# Tuning a minibinder against a plant SKP1-like protein

The starting design was a 68-residue helical minibinder, set against the C-terminal region of a SKP1-like protein from flowering plants (Mesangiospermae).

Target sequence: MASTSKKIMLRSSDGEAFEVEEAVAVESQTIKHMIEDDCADNEIPVPNVTSKILAKVLEYCKKHVDAAADKEKIPEDDLKVWDADFVKVDQNTLFDLILAANYLNIKSLLDLTCQTVAEMIKGKTPEEIRKTFNIKNDFTPEEEEEVRRENQWAFE

Starting binder: SQRRFLRLLERDPRLSPRQAAIVRALRMKFSEDPDEPNYTPDQRDYIADSMRMIGIPSVYIEYFRRLQ

Predicted starting complex, target first:
Amino acid sequence: MASTSKKIMLRSSDGEAFEVEEAVAVESQTIKHMIEDDCADNEIPVPNVTSKILAKVLEYCKKHVDAAADKEKIPEDDLKVWDADFVKVDQNTLFDLILAANYLNIKSLLDLTCQTVAEMIKGKTPEEIRKTFNIKNDFTPEEEEEVRRENQWAFE
Amino acid sequence: SQRRFLRLLERDPRLSPRQAAIVRALRMKFSEDPDEPNYTPDQRDYIADSMRMIGIPSVYIEYFRRLQ
């Protein structure tokens, strides 16, 4: 690279290191704040995000940084097509991306992935939503009572 | 408000990641409107029934329905 851009080292939850340009890393507000606090001299751990998911997150961030840098090379309409393809993933990967985007505070990725979930529920009944997302972890009656006791003030 | 309650609920640590994401998606389905703090009755009922089907504790759903 002709320019000497600053590099940031990230470490995934499963131990893989990723070296990325600072411009890409700061697409995450969480990482941006760590850099602003001078926490970036060492590697920045990214807990609860596997190397597989972190690679996809960084791919998204880099594409959007590159698009912002040269709108004639990557026009806005082409970026929208790219985003649509980016979220063509299996359901488990989609939810892993949502979790990572939330942890890393990447609003555009969170919006894109959650909009994808919203499209999946479009036209579905509540019963169909439960089946589509294979929801199985209902609260037990005991857990429901505990939540009710903790929120008793709301029912005065 | 009901819209504000859903924003808080999606961050509740008792929700699984899937539940939280679906709450956020339900909120996105019915556009944010700063002049409309609550949902219409049809929207409210759809959201409440969806939350019930994905296992959200009934106390949250009861509270959601009561908000002004």

Binder helix 2 lay along a hydrophobic surface that included target Phe95, Ile98, Val117 and Ile121. Helix 3 covered target Pro126, while helix 4 and the loop before it met target Phe139, Val147 and Arg148. None of these binders was made or tested, so all structures and binding effects are predictions. Each variant is compared with its parent, the best design up to that point.

## 1. I56R

Binder Ile56, in the loop before helix 4, only grazed target Glu144. Introducing I56R decreased predicted affinity. The variant could not be placed reliably, so contacts offer no explanation; the isoleucine may have supported the binder's own loop.

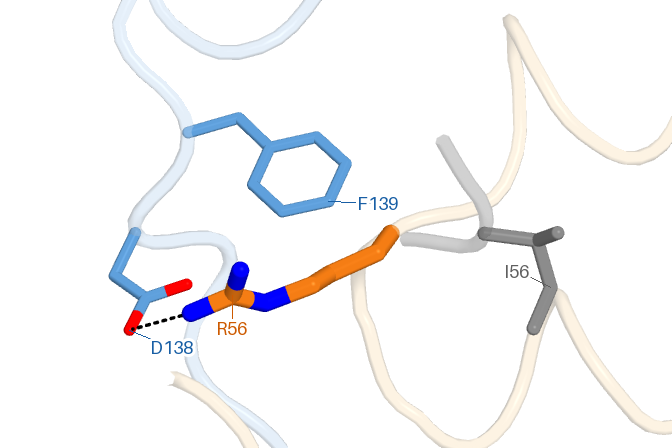
I56R near target Asp138 and Phe139, with the old side chain gray, the new one orange and target residues blue. Here and below, any dashes link polar atoms that lie close in one sampled model; the description keeps to bonds found in a majority of the models.

## 2. Y60F

Binder Tyr60, on helix 4, rested against target Val147. Swapped into the parent, Y60F impaired modelled binding. No dependable binding mode emerged, leaving it unclear why removing the hydroxyl mattered.

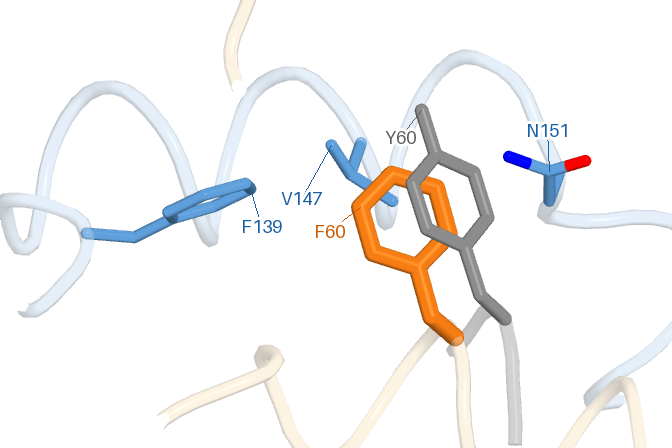
Y60F beside target Phe139, Val147 and Asn151.

## 3. K29R+Y60F

Binder Lys29, on helix 2, brushed target Ile121, and Tyr60 lay on target Val147. K29R+Y60F left the predicted hold tighter, and both were carried forward.

Arg29 packed against target Lys122, Phe60 kept the Val147 contact, and binder Arg18 gained a hydrogen bond to the target Phe133 backbone. Since Y60F alone had hurt, K29R made the difference in this background, perhaps through arginine's longer reach. Whether Phe60 helped alongside it remained unknown.

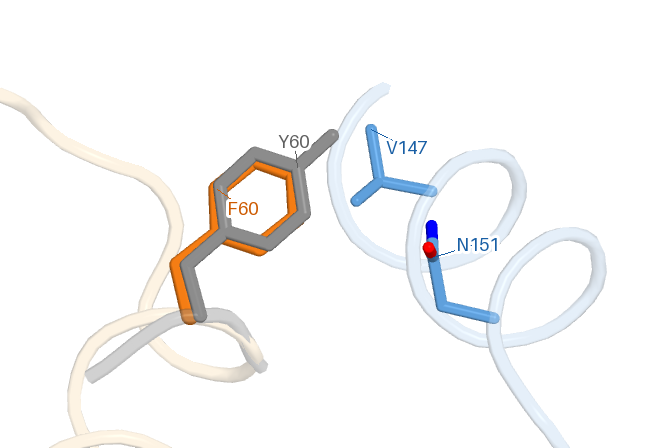
Y60F with target Val147 and Asn151.

## 4. M53A

Binder Met53, on helix 3, touched target Pro126, Glu127 and Arg130, and its backbone hydrogen-bonded to that arginine. When M53A was introduced, computed binding improved, and this variant became the parent.

Ala53 retained the Pro126 contact and the backbone bond but shed the other packing, and binder Met28 lost touch with target Asp111. A small, helix-favoring residue may have seated this helix more comfortably.

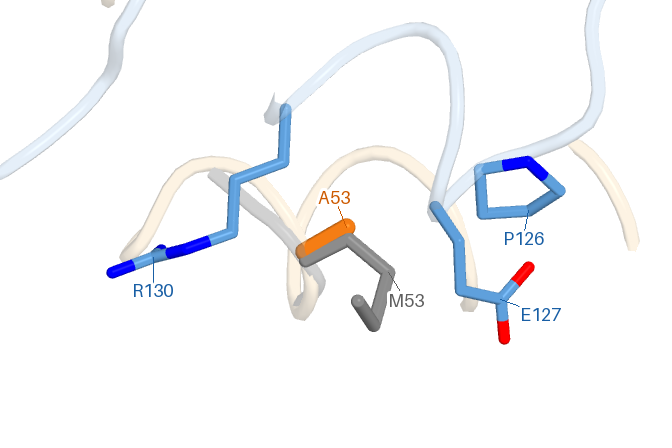
M53A beside target Pro126, Glu127 and Arg130.

## 5. L26A+I54T

Binder Leu26 (helix 2) sat against target Ile121, and Ile54 (helix 3) against target Ile135. Once L26A+I54T was in the sequence, expected affinity was far lower. The binder had no trustworthy placement. Shrinking one hydrophobic side chain and making another polar probably weakened the nonpolar center of the interface, though their effects could not be separated.

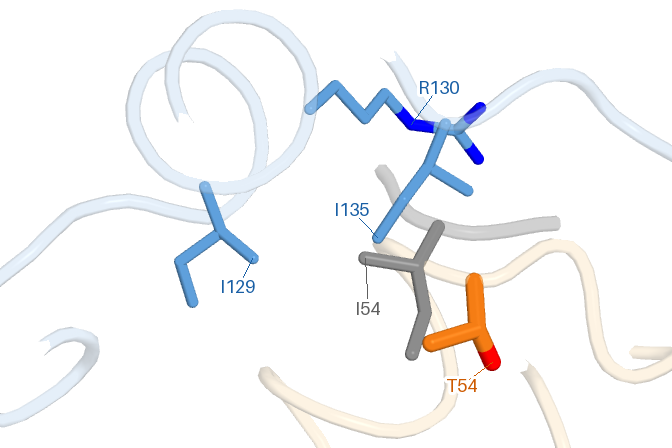
I54T among target Ile129, Arg130 and Ile135.

## 6. Q2Y

Binder Gln2, on helix 1, had no persistent contact with the target. Introducing Q2Y increased predicted affinity, and it was kept. Tyr2 made no lasting contact either, so the interface does not explain the gain.

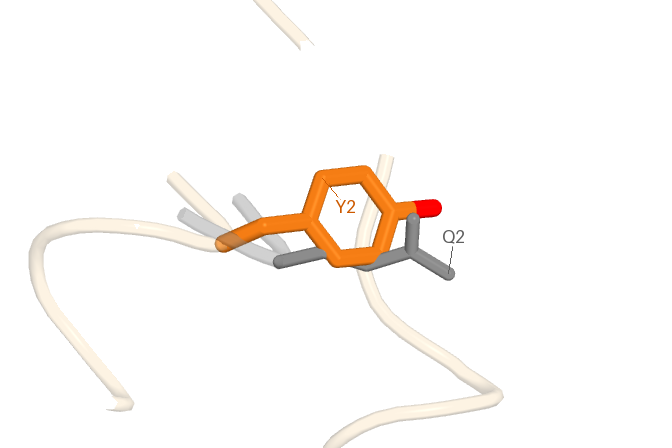
Q2Y, with no target residue near enough to draw.

## 7. L26V+R29F

Binder Leu26 and Arg29 leaned on target Ile121 and Lys122, respectively. Swapped into the parent, L26V+R29F severely impaired modelled binding.

Phe29 spread across target Gln115, Ala118 and Lys122, while the shorter Val26 scarcely reached Ile121. The ring's broader contact may not have compensated for the lost leucine packing, although removing the arginine could also have hurt.

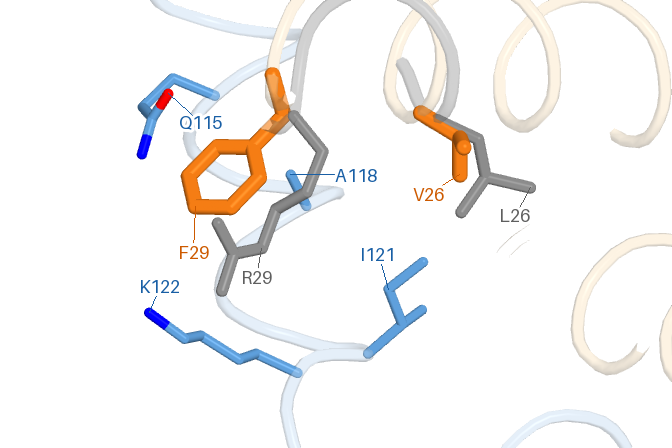
L26V+R29F near target Gln115, Ala118, Ile121 and Lys122, with the old binder laid onto the new pose.

## 8. Y46N+F60L

Binder Tyr46, on helix 3, covered target Pro126 and hydrogen-bonded to the target Lys124 backbone. Phe60 by now touched target Val147 and Asn151. Y46N+F60L left the predicted hold much looser.

Asn46 made no stable contact, and Leu60 kept only Val147. Helix 2 contacts also rearranged, with binder Ala25 losing target Ala118 and binder Arg24 gaining a hydrogen bond to target Asn102. Asparagine was probably too short to replace tyrosine, but neither substitution was tried alone.

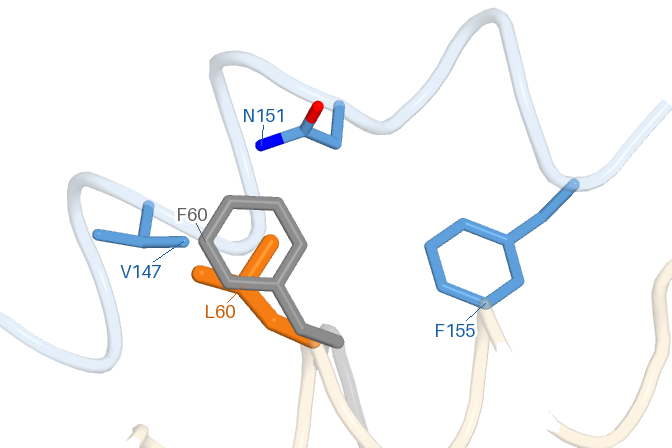
F60L beside target Val147, Asn151 and Phe155.

## 9. R18Y+I54L

Binder Arg18, on helix 2, lay against target Phe95 and hydrogen-bonded to target Gln91, Asn92 and the Phe133 backbone. Ile54 touched target Ile135. When R18Y+I54L was introduced, computed binding declined sharply.

Tyr18 kept the Phe95 packing but none of the hydrogen bonds, while Leu54 still met Ile135. The lost polar network is the likelier cause, although the altered shape at position 54 may have contributed.

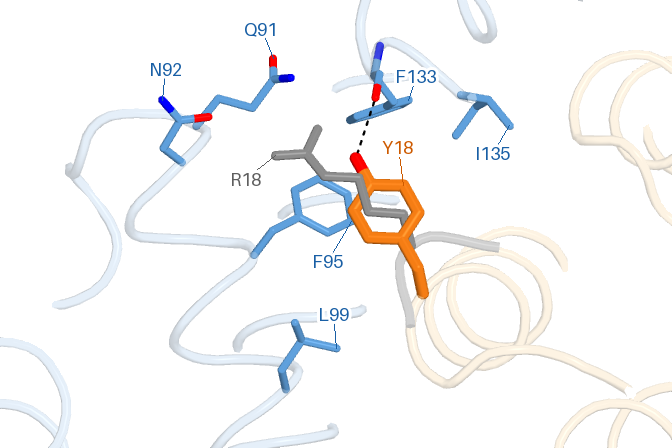
R18Y among target Gln91, Asn92, Phe95 and Phe133.

## 10. Q19R+R27M

On binder helix 2, Gln19 hydrogen-bonded to the target Asn137 backbone, while Arg27 had no regular target partner. Once Q19R+R27M was in the sequence, expected affinity was higher, and both joined the parent.

Arg19 packed against target Ile135 and bonded to the backbones of Lys136 and Asn137, whereas Met27 stayed off the target. Binder Asp12 also gained a hydrogen bond to target Asn151, and binder Ile22 and Ile54 picked up target Phe95 and Arg130, respectively. Arginine suits exposed backbone carbonyls, which offers a plausible explanation, but the gain belongs to the pair.

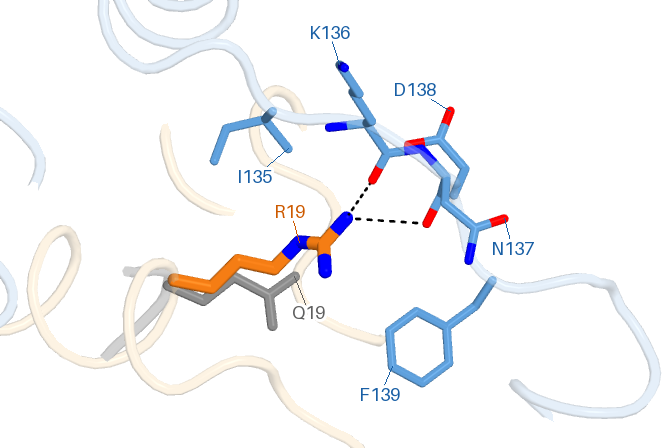
Q19R alongside target Ile135 through Phe139.

## 11. E32D

Binder Glu32 occupied a loop without sustained target contact. Introducing E32D left predicted affinity essentially unchanged, so the parent stayed. Asp32 kept the charge and likewise found no target partner, which probably explains the tolerance.

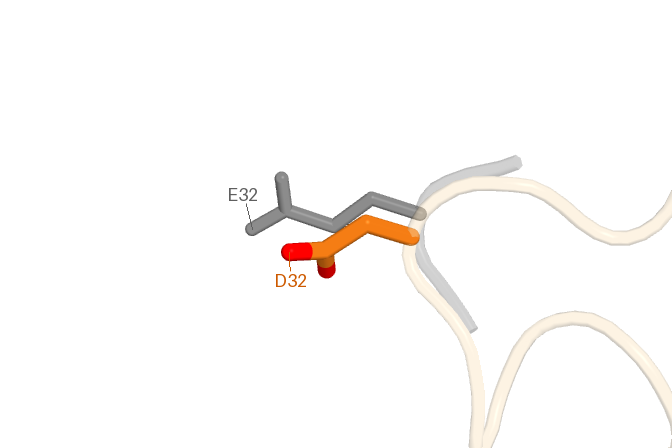
E32D, with no target residue in drawing range.

## 12. E32D+V59L

Binder Glu32 was off the interface, while Val59, on helix 4, contacted target Val147, Arg148 and Phe155. Swapped into the parent, E32D+V59L did not appreciably alter modelled binding and was not retained.

Asp32 remained unengaged. Leu59 traded target Val147 for Asn151, which binder Phe60 stopped touching, so packing seems merely to have been redistributed.

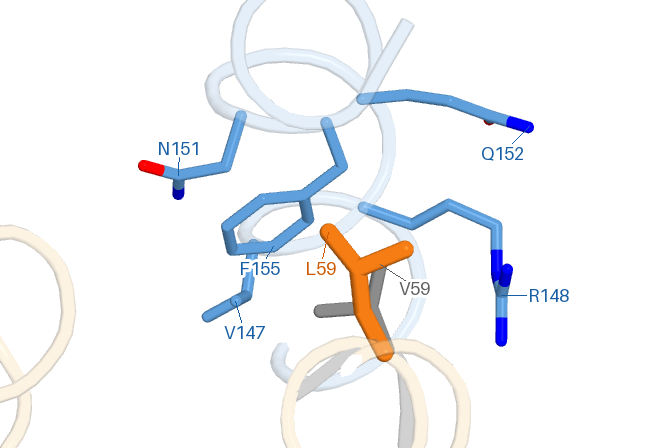
V59L near target Val147, Arg148, Asn151 and Phe155.

## 13. G55V

Binder Gly55, in the loop after helix 3, skimmed target Arg130, Asp138 and Phe139. G55V left the predicted hold far looser. No convincing complex resulted. Valine may have crowded the target or disfavored a turn that glycine adopts easily.

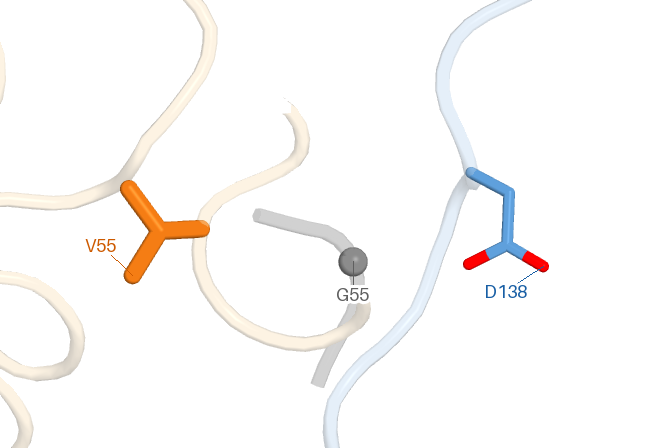
G55V near target Asp138, with the variant laid onto the earlier design's pose.

## 14. N38D

Binder Asn38, a loop residue, did not consistently touch the target. When N38D was introduced, computed binding held steady, and the parent was kept. Asp38 was equally uninvolved, so its charge presumably mattered little.

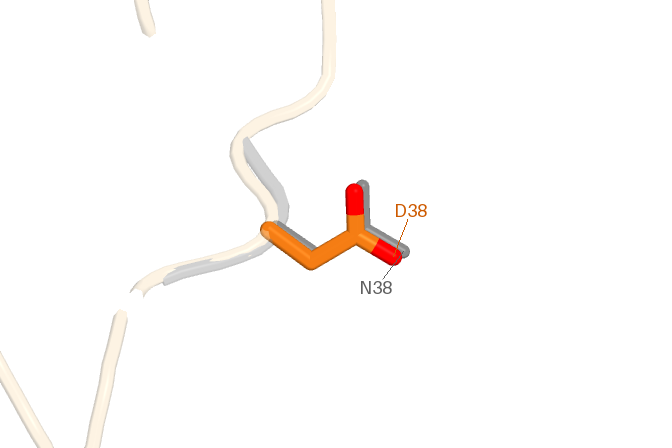
N38D, with no target residue close enough to show.

## 15. L26Y+S50I

Binder Leu26 met target Ile121, and Ser50, on helix 3, met target Pro126. Once L26Y+S50I was in the sequence, expected affinity was much lower.

The binder sat differently, with Tyr26 on target Ile98 and Cys114, and Ile50 on target Val117 and Ile121. The added bulk at one or both positions probably did not fit the original arrangement.

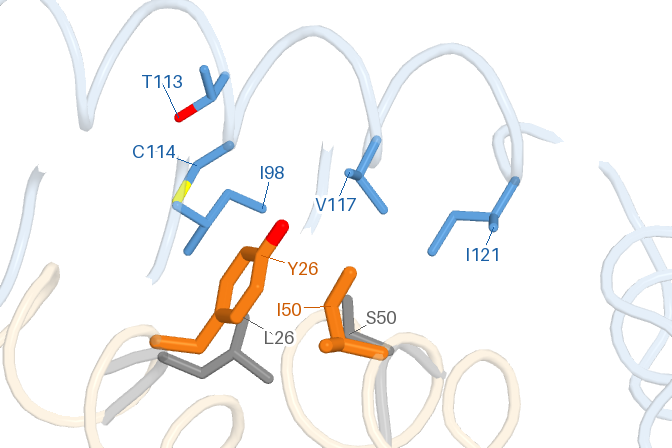
L26Y+S50I near target Ile98, Cys114, Val117 and Ile121, with the old binder laid onto the new pose.

## 16. F5L

Binder Phe5, on helix 1, lacked a stable target contact. Introducing F5L left predicted affinity about the same, and it was not adopted. Leu5 grazed target Phe155, and binder Asp12 lost its bond to target Asn151, suggesting that bond was dispensable.

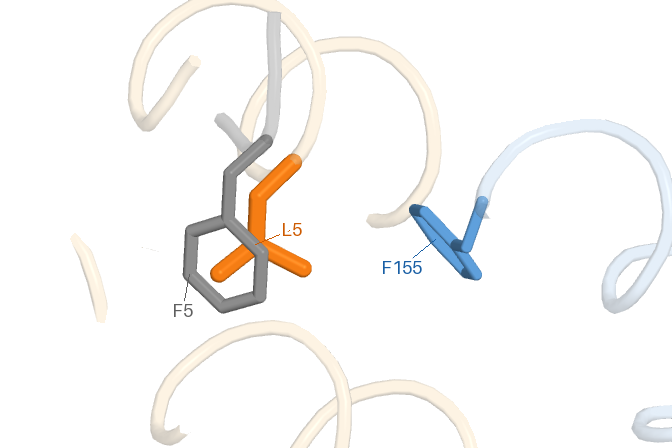
F5L near target Phe155.

## The final design and what the target wants

The best design was variant 10, carrying Q2Y+Q19R+R27M+K29R+M53A+Y60F. It was predicted to bind far better than the start.

Final binder: SYRRFLRLLERDPRLSPRRAAIVRALMMRFSEDPDEPNYTPDQRDYIADSMRAIGIPSVFIEYFRRLQ

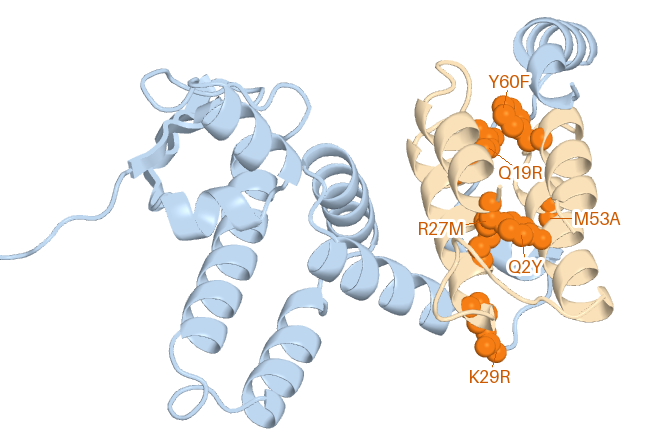
The final complex, with the target pale blue, the binder pale orange and side chains changed from the start as orange spheres.

The predictions favor a closely fitted hydrophobic center, with binder Leu26 on target Ile121, Ile54 on target Ile135, and Tyr46 and a small Ala53 on target Pro126. Around it they favor long hydrogen-bond donors: binder Arg18 toward target Gln91, Asn92 and the Phe133 backbone, and Arg19 toward the target backbone at Lys136 and Asn137. They also favor binder Arg29 against target Lys122. Much of this evidence came from paired substitutions, so individual roles remain inferences.

Near target Val147, binder position 59 accepted valine or leucine, and position 60 stayed aromatic, although phenylalanine was favored only in company with Arg29. Binder loop positions 32 and 38 tolerated aspartate. The predictions argue against resizing Leu26, replacing Arg18, Tyr46 or Ile54 as these pairs did, putting valine in place of Gly55, or placing arginine at position 56.